Shaping a nanobody against a Streptomyces helix-turn-helix regulator

An arginine sat in a loop just past the end of a helix, offering a binder a long side chain to lean on, a positive charge and a backbone available for hydrogen bonding. It belonged to the target, a helix-turn-helix transcriptional regulator from Streptomyces, and the binder facing it was a nanobody. All the structures here were modeled, and every verdict on binding was a prediction drawn from those models rather than a measurement.

The target sequence: MPRFRTLHPRSESDRLGTDTRSFWPLVCRVPTRRTPRPDWVLARRVALGHRLAQLRQAAELSQEELGNLAGLERRTIQRFEAGARDPRYSDLLLLAHALRVHVTDLLL

The starting nanobody: QLQLVESGGGLVQAGGSMRLSCAASRNIFHFVLGWHRQAPGKQRELVAKISIAKITYADSVKGRFTISRDNTKNTVYLQMNSLKVEDTAVYYCAATDIRTANTYWGQGTQVTVSS

Here is the predicted structure of the unmutated complex.
């Protein structure tokens, strides 16, 4: 028996039918700030990260070197490449500039 | 396509100097650029490379050769000083497009160092 899990999301972050967490009559709920991204969006984020790594490697830059050129921490580059963090548009502009490519080259 | 045309090769005495030039048919801003060489009976080897963050030289040429680029002229250079007989080879310009990872090569220019 699962110990406890969050219940169904509510309207502002509603998720119905796919939530398999155990449901008990009286469960303390912590509000969620937002709904998780759809799988197709997460897949595109991962693809962006792979593309970023590909361009960085073709430019013969380490993650640290790219970070220095783009004004971003190495950890931030690592997380973008892993698809673990969603880059802001300004992050994409800085990365494209540092790599000497156009921002659209990142979005393939 | 990117076309690369090397020039500046020829015959030079040991201890002499020579500058190779490589003219590109297009803007080279998006490229990692380099010089390779192939001596008779040997495999092609990297001589010098200029990327975004750094310049790399083969150990055998450090301190004697200098790579540079002029983006406004779409040209990469190799200044070769203190030349040795073992520097005799065909020298190739190479350009790798950062966006596609494709590498383009020139036809090569002969450098012959006589003792």
């Amino acid at each position: 028996m699962p110990r406890f899990r969050t219940l169904h999301p509510r309207s502002e972050s509603d998720r119905l039918g796919t939530d398999t967490r155990s449901f008990w009559p009286l469960v303390c709920r912590v509000p969620t700030r937002r709904t998780p991204r759809p799988d197709w969006v997460l897949a595109r984020r991962v693809a962006l990260g792979h593309r970023l790594a590909q361009l960085r490697q073709a430019a013969e830059l380490s993650q640290e070197e790219l970070g220095n050129l783009a004004g971003l921490e190495r950890r931030t580059i690592q997380r973008f490449e892993a698809g673990a963090r969603d880059p802001r548009y300004s992050d994409l502009l800085l990365l494209a500039h540092a790599l000497r490519v156009h921002v659209t080259d990142l979005l393939l | 396509q990117l076309q690369l045309v090397e020039s500046g090769g020829g015959l030079v005495q040991a201890g002499g100097s020579m500058r190779l030039s490589c003219a590109a048919s297009r803007n080279i801003f998006h490229f990692v650029l380099g010089w390779h060489r192939q001596a008779p009976g040997k495999q092609r080897e990297l001589v010098a490379k200029i990327s975004i963050a750094k310049i790399t030289y083969a150990d055998s040429v450090k301190g004697r050769f200098t790579i540079s680029r002029d983006n406004t002229k779409n040209t990469v250079y190799l200044q070769m000083n203190s030349l040795k007989v073992e520097d005799t080879a065909v020298y190739y310009c190479a350009a790798t497009d950062i966006r596609t990872a494709n590498t383009y090569w020139g036809q090569g220019t002969q450098v012959t160092v006589s003792s």

Numbering ran sequentially along each chain, with no antibody scheme, making that arginine R100. The site also included the target's nonpolar A58, A59, L61, L99 and V101 and its acidic E60, E65 and D105. The nanobody met them with its three binding loops, CDR1, CDR2 and CDR3. In each round, a script mutated the current lead, the best design up to that point.

Round 1 combined I52M and R99I. The nanobody's I52, in CDR2, had rested against target L61, L99 and R100, while R99, in CDR3, had touched V101 and D105 and made a backbone hydrogen bond to R51. The pair was computed to be unfavorable. The variant could not be placed reliably on the target, so neither the more flexible methionine nor the branched isoleucine could be singled out.

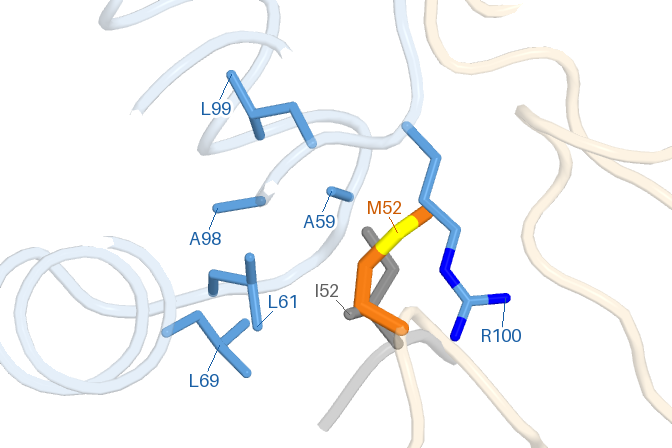
The I52M mutation, with the old side chain in gray, the new one in orange, and target residues including L61, L99 and R100 in blue. These views use one predicted model apiece and draw its polar contacts as dashes; the text follows the consensus of the predictions, so the two can differ.

Round 2 tried I98K in CDR3, where isoleucine had lain against the target's A58 and A59. The computed effect was unfavorable, and no dependable binding geometry emerged. Two alanines have little to offer a charged group, so lysine probably paid for shedding water without gaining a partner.

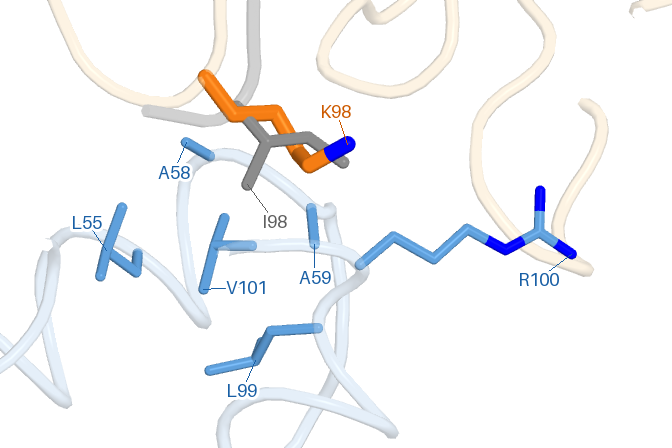
I98K near target A58, A59 and V101.

In round 3, I52L moved a branch point in the side chain that met target L61, L99 and R100. This was computed to be neutral, and the starting design remained the current lead. Leucine kept those neighbors and added A59, while the nanobody's I98 lost touch with A58, apparently an even trade.

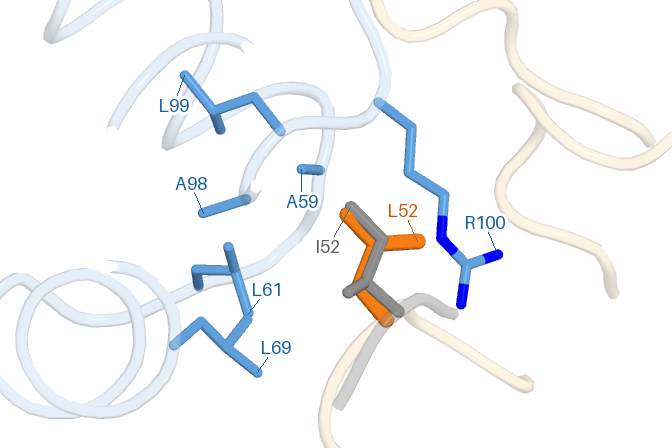
I52L among target A59, L61, L99 and R100.

Round 4 paired I52L, again facing target L61, L99 and R100, with V32Y in CDR1, where valine had touched target A59. Together they were computed to be unfavorable, with the nanobody's placement left uncertain. Because I52L alone had been neutral, suspicion fell on tyrosine, whose ring may have been too large for the space beside the target helix.

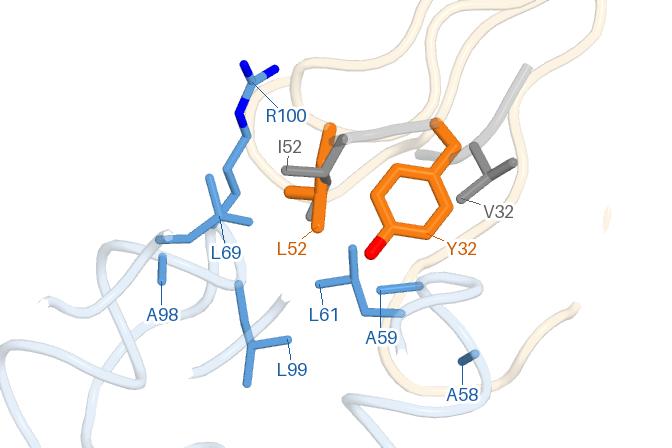
I52L and V32Y with target A58, A59, L61, L99 and R100.

Round 5 made S51L in CDR2, replacing a serine that only grazed the target's A59 and E60. The mutation was computed to be strongly unfavorable. There was no trustworthy complex to inspect, but crowding was a plausible cause: a small residue in light contact may have little spare room around it.

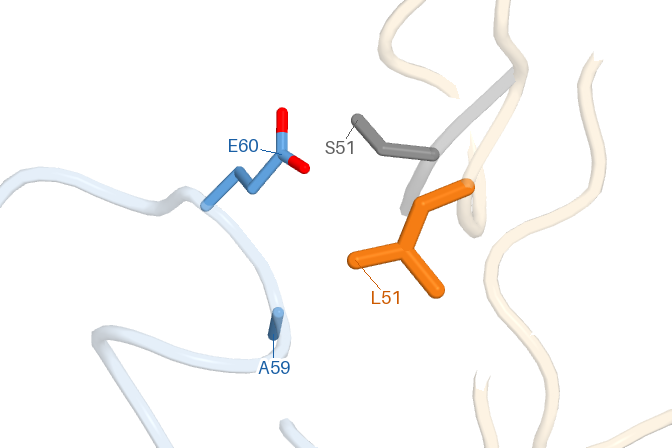
S51L beside target A59 and E60.

Round 6 introduced F29Y in CDR1, where phenylalanine had leaned on target R100. It was computed to be favorable and became part of the current lead. Tyrosine leaned on the same arginine, so the contacts did not explain the gain. Its hydroxyl may simply have suited the polar surroundings.

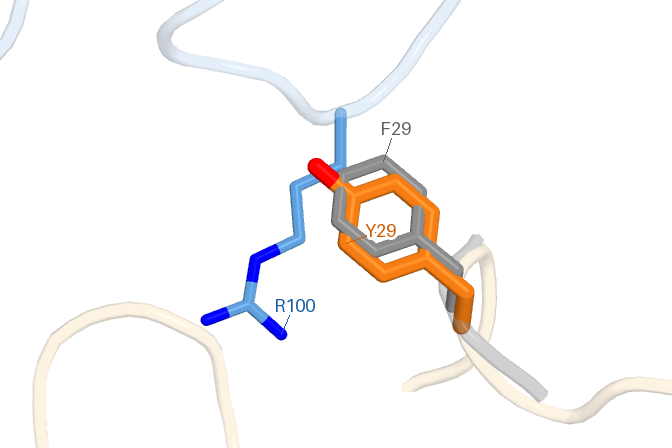
F29Y next to target R100.

Round 7 tested K49T in CDR2. The lysine had lain along the target's E60 and formed a salt bridge with it. The computed result was very unfavorable, and the model settled on no reliable arrangement. Short, uncharged threonine presumably could supply neither the reach nor the attraction of lysine.

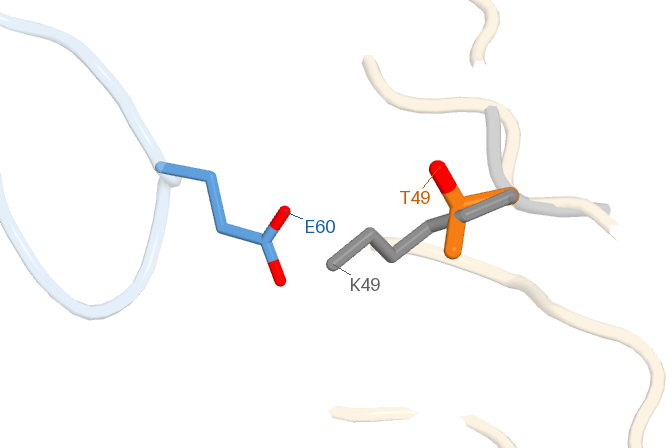
K49T and target E60, with the variant laid onto the earlier design's pose.

Round 8 brought together Y29Q and S51V, changing the ring against target R100 and the serine that brushed target A59. This combination was computed to be strongly unfavorable and gave no credible bound structure. Losing a flat aromatic face could have hurt, as could adding a branched side chain at nanobody position 51, but the effects could not be separated.

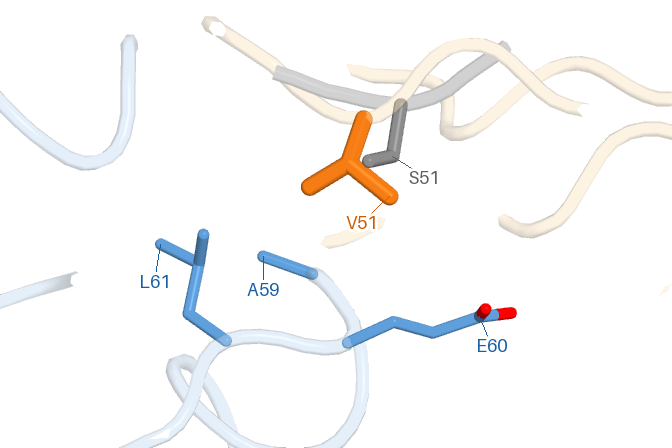
S51V near target A59, E60 and L61.

Round 9 changed that serine, still just brushing target A59, with S51A alone. The mutation was computed to be favorable, and it joined F29Y in the current lead. Alanine made only glancing contact with A59 and E60. A likely reading was that it stayed small enough to fit while removing a hydroxyl that had no good partner.

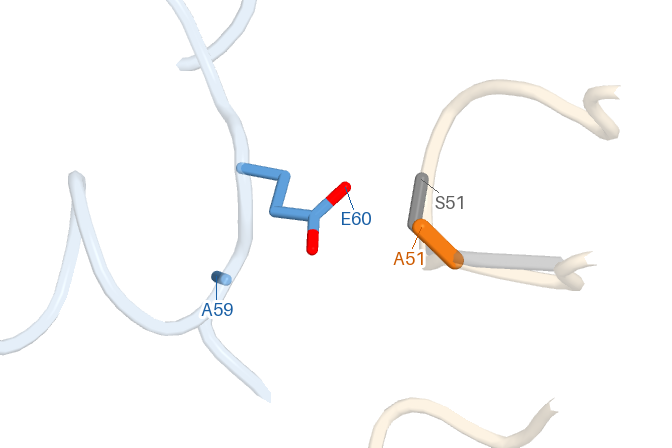
S51A beside target A59 and E60.

Round 10 combined H30F and R99H. In CDR1, H30 had hydrogen bonded to the backbone of target R100, while the nanobody's R99 had engaged R51, V101 and D105. The pair was computed to be highly unfavorable, leaving the new contacts uncertain. Phenylalanine's side chain cannot make histidine's hydrogen bond, which suggested one cause, though R99H may have contributed.

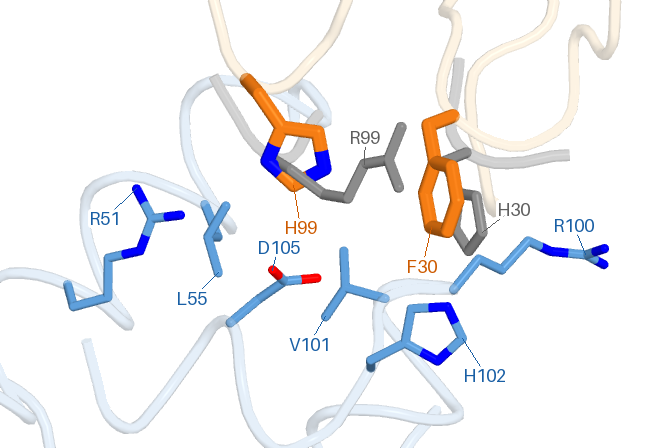
R99H and H30F with target R51, R100, V101 and D105.

Round 11 made V32I and R99S. The valine had touched target A59, and the arginine had met V101 and D105 and bonded through its backbone to R51. Computed to be favorable, both mutations entered the current lead. Isoleucine reached E60 as well as A59, and serine kept all of arginine's partners. The extra carbon at position 32 may have filled a gap, but this round alone could not assign the credit.

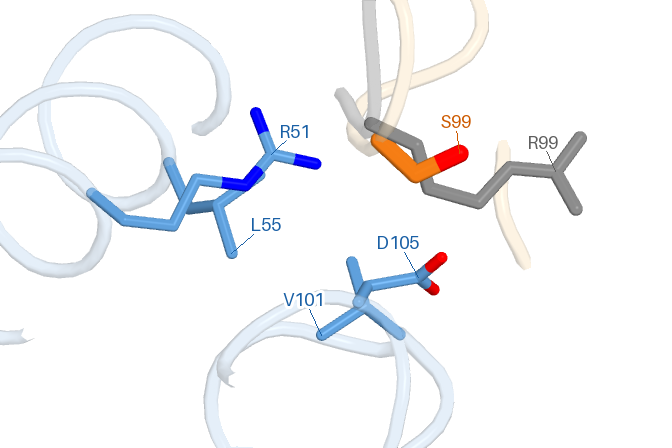
R99S near target R51, L55, V101 and D105.

In round 12, K49Y replaced the lysine that was salt-bridged to target E60. It was computed to be strongly unfavorable, with no convincing placement of the nanobody. A large uncharged residue had now fared as poorly as a small one, pointing to the positive charge as the likely requirement.

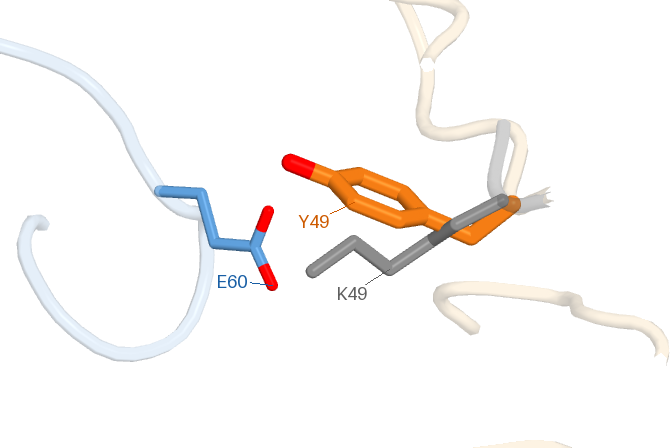
K49Y and target E60, with the variant superimposed on the earlier design's pose.

Round 13 tried Y29W on the ring resting against target R100. The computed effect was neutral, so tyrosine stayed. Tryptophan kept R100 and extended to the target's H97, but the added contact brought no evident benefit, perhaps because tyrosine already covered the most useful surface.

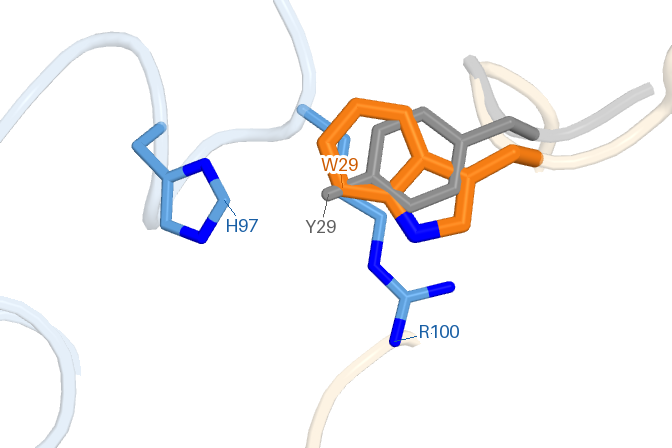
Y29W with target H97 and R100.

Round 14 restored arginine with S99R, where serine had contacted target R51, V101 and D105. The variant was computed to be about level with the current lead, which kept serine. Arginine held the same partners, and the nanobody's H30 picked up a contact with V101. With these two side chains roughly interchangeable, V32I looked like the source of the gain in round 11.

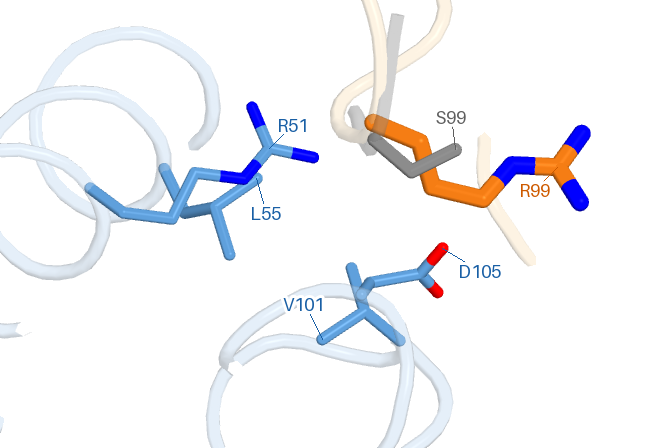
S99R near target R51, L55, V101 and D105.

Round 15 tested A53V in CDR2, where alanine had skimmed the target's L61 and E65. It was computed to make little difference and was not kept. Valine sat more fully against both and reached L69 too. The extra nonpolar contact may have been offset by shielding the charged E65 from water.

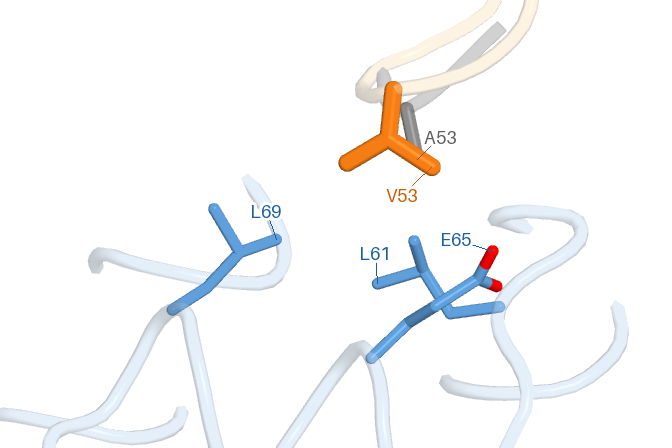
A53V facing target L61, E65 and L69.

Round 16 made I98P, at an isoleucine that by then touched target A58, A59 and V101. The computed outcome was sharply unfavorable, and the complex could not be modeled with confidence. Proline offers less nonpolar reach and restricts the backbone, so it may have both thinned the contact and distorted CDR3.

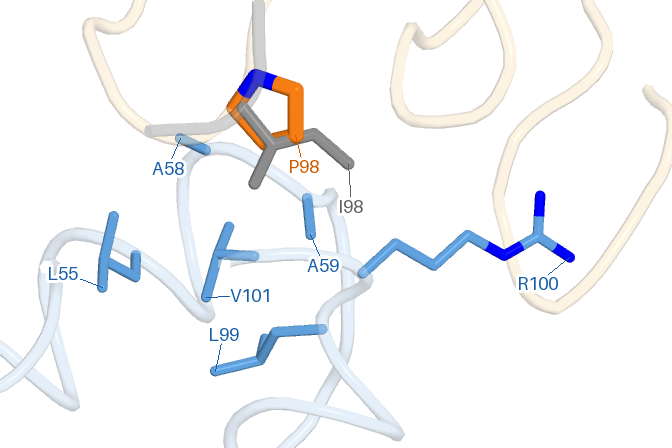
I98P near target A58, A59 and V101.

Round 17 paired A53G, at the light contact with target L61 and E65, with S99K, at the position facing R51, V101 and D105. The two were computed to be unfavorable. Glycine had no consistent contact with the target, lysine kept serine's partners, and the nanobody's I98 lost A58. A looser CDR2 or a shifted CDR3 could each have been responsible.

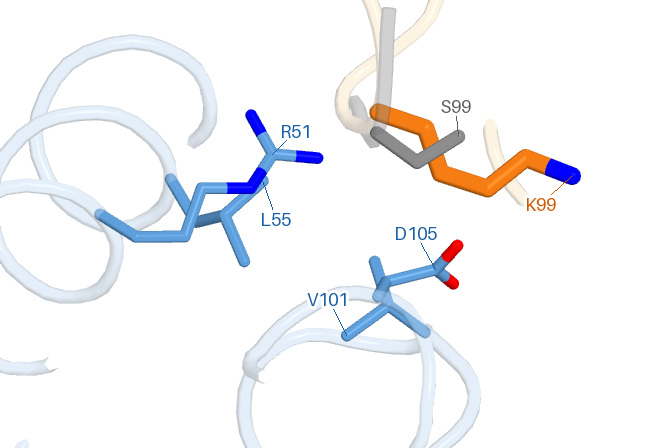
S99K with target R51, L55, V101 and D105.

Round 18 changed the same serine, with its backbone bond to target R51 and its contacts with V101 and D105, through S99I. This was computed to be unfavorable. Isoleucine preserved those interactions, but its neighbor I98 came away from target V101. Unlike serine or arginine, isoleucine branches right next to the backbone, which may have nudged the loop.

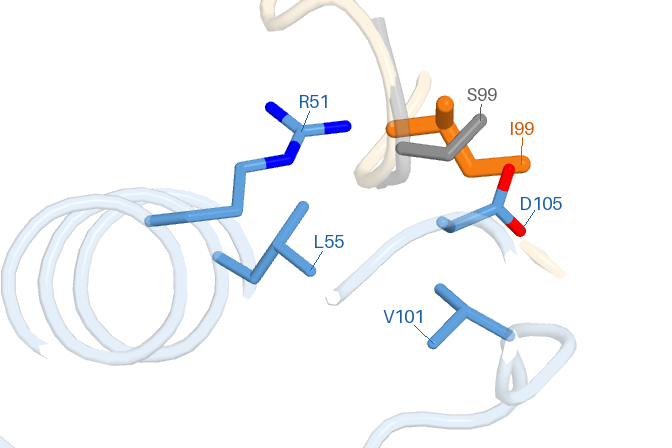
S99I beside target R51, L55, V101 and D105.

Round 19 combined H30E and S99K, altering the histidine bonded to the backbone of target R100 and the serine facing R51, V101 and D105. The pair was computed to be strongly unfavorable. Lysine retained serine's contacts, whereas glutamate lost the hydrogen bond and merely brushed R100 and V101. That made H30E the likelier culprit, although neither mutation was tried alone.

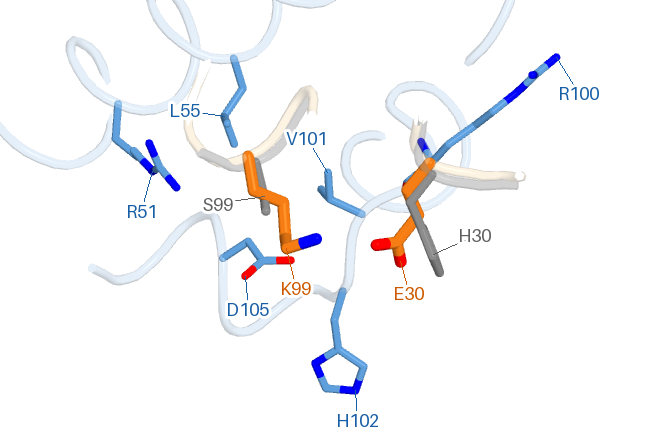
S99K and H30E with target R51, R100, V101 and D105.

The best design overall was the one from round 11, carrying F29Y, V32I, S51A and R99S. It was computed to be far more favorable than the start, and its interface was predicted with confidence. A starting salt bridge between nanobody K54 and target E65 was no longer among its contacts, and the nanobody's framework residue R69 still sat near the like charge of target R100.

Its sequence: QLQLVESGGGLVQAGGSMRLSCAASRNIYHFILGWHRQAPGKQRELVAKIAIAKITYADSVKGRFTISRDNTKNTVYLQMNSLKVEDTAVYYCAATDISTANTYWGQGTQVTVSS

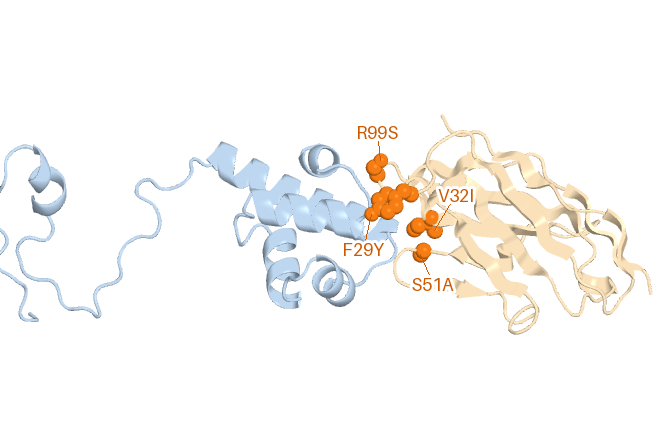
The whole final complex, with the target in pale blue, the nanobody in pale orange and the side chains that differ from the start as orange spheres.

Around the target's R100, the predictions favored a binder with an aromatic ring at position 29, either tyrosine or tryptophan, and a histidine at 30 to bond with the target backbone, though that histidine was only ever replaced alongside another mutation. Opposite target E60, they favored lysine at 49. The nonpolar patch was best served by medium-sized aliphatic side chains on the binder: isoleucine at 32 against A59, isoleucine or leucine at 52 against L61 and L99, and isoleucine at 98 against A58, A59 and V101. Binder position 51 did best as alanine, 53 accepted alanine or valine, and 99, which bonded to target R51 through its backbone, accepted serine or arginine.

The same predictions argued against removing the binder's charge at 49, adding bulk at 51, or placing a large ring at 32, lysine or proline at 98, or isoleucine at 99. Touching more of the target was not enough to improve predicted binding. The gains came with a closer chemical match at positions already facing the site, while the salt bridge to E60 and the backbone hydrogen bonds stayed in place.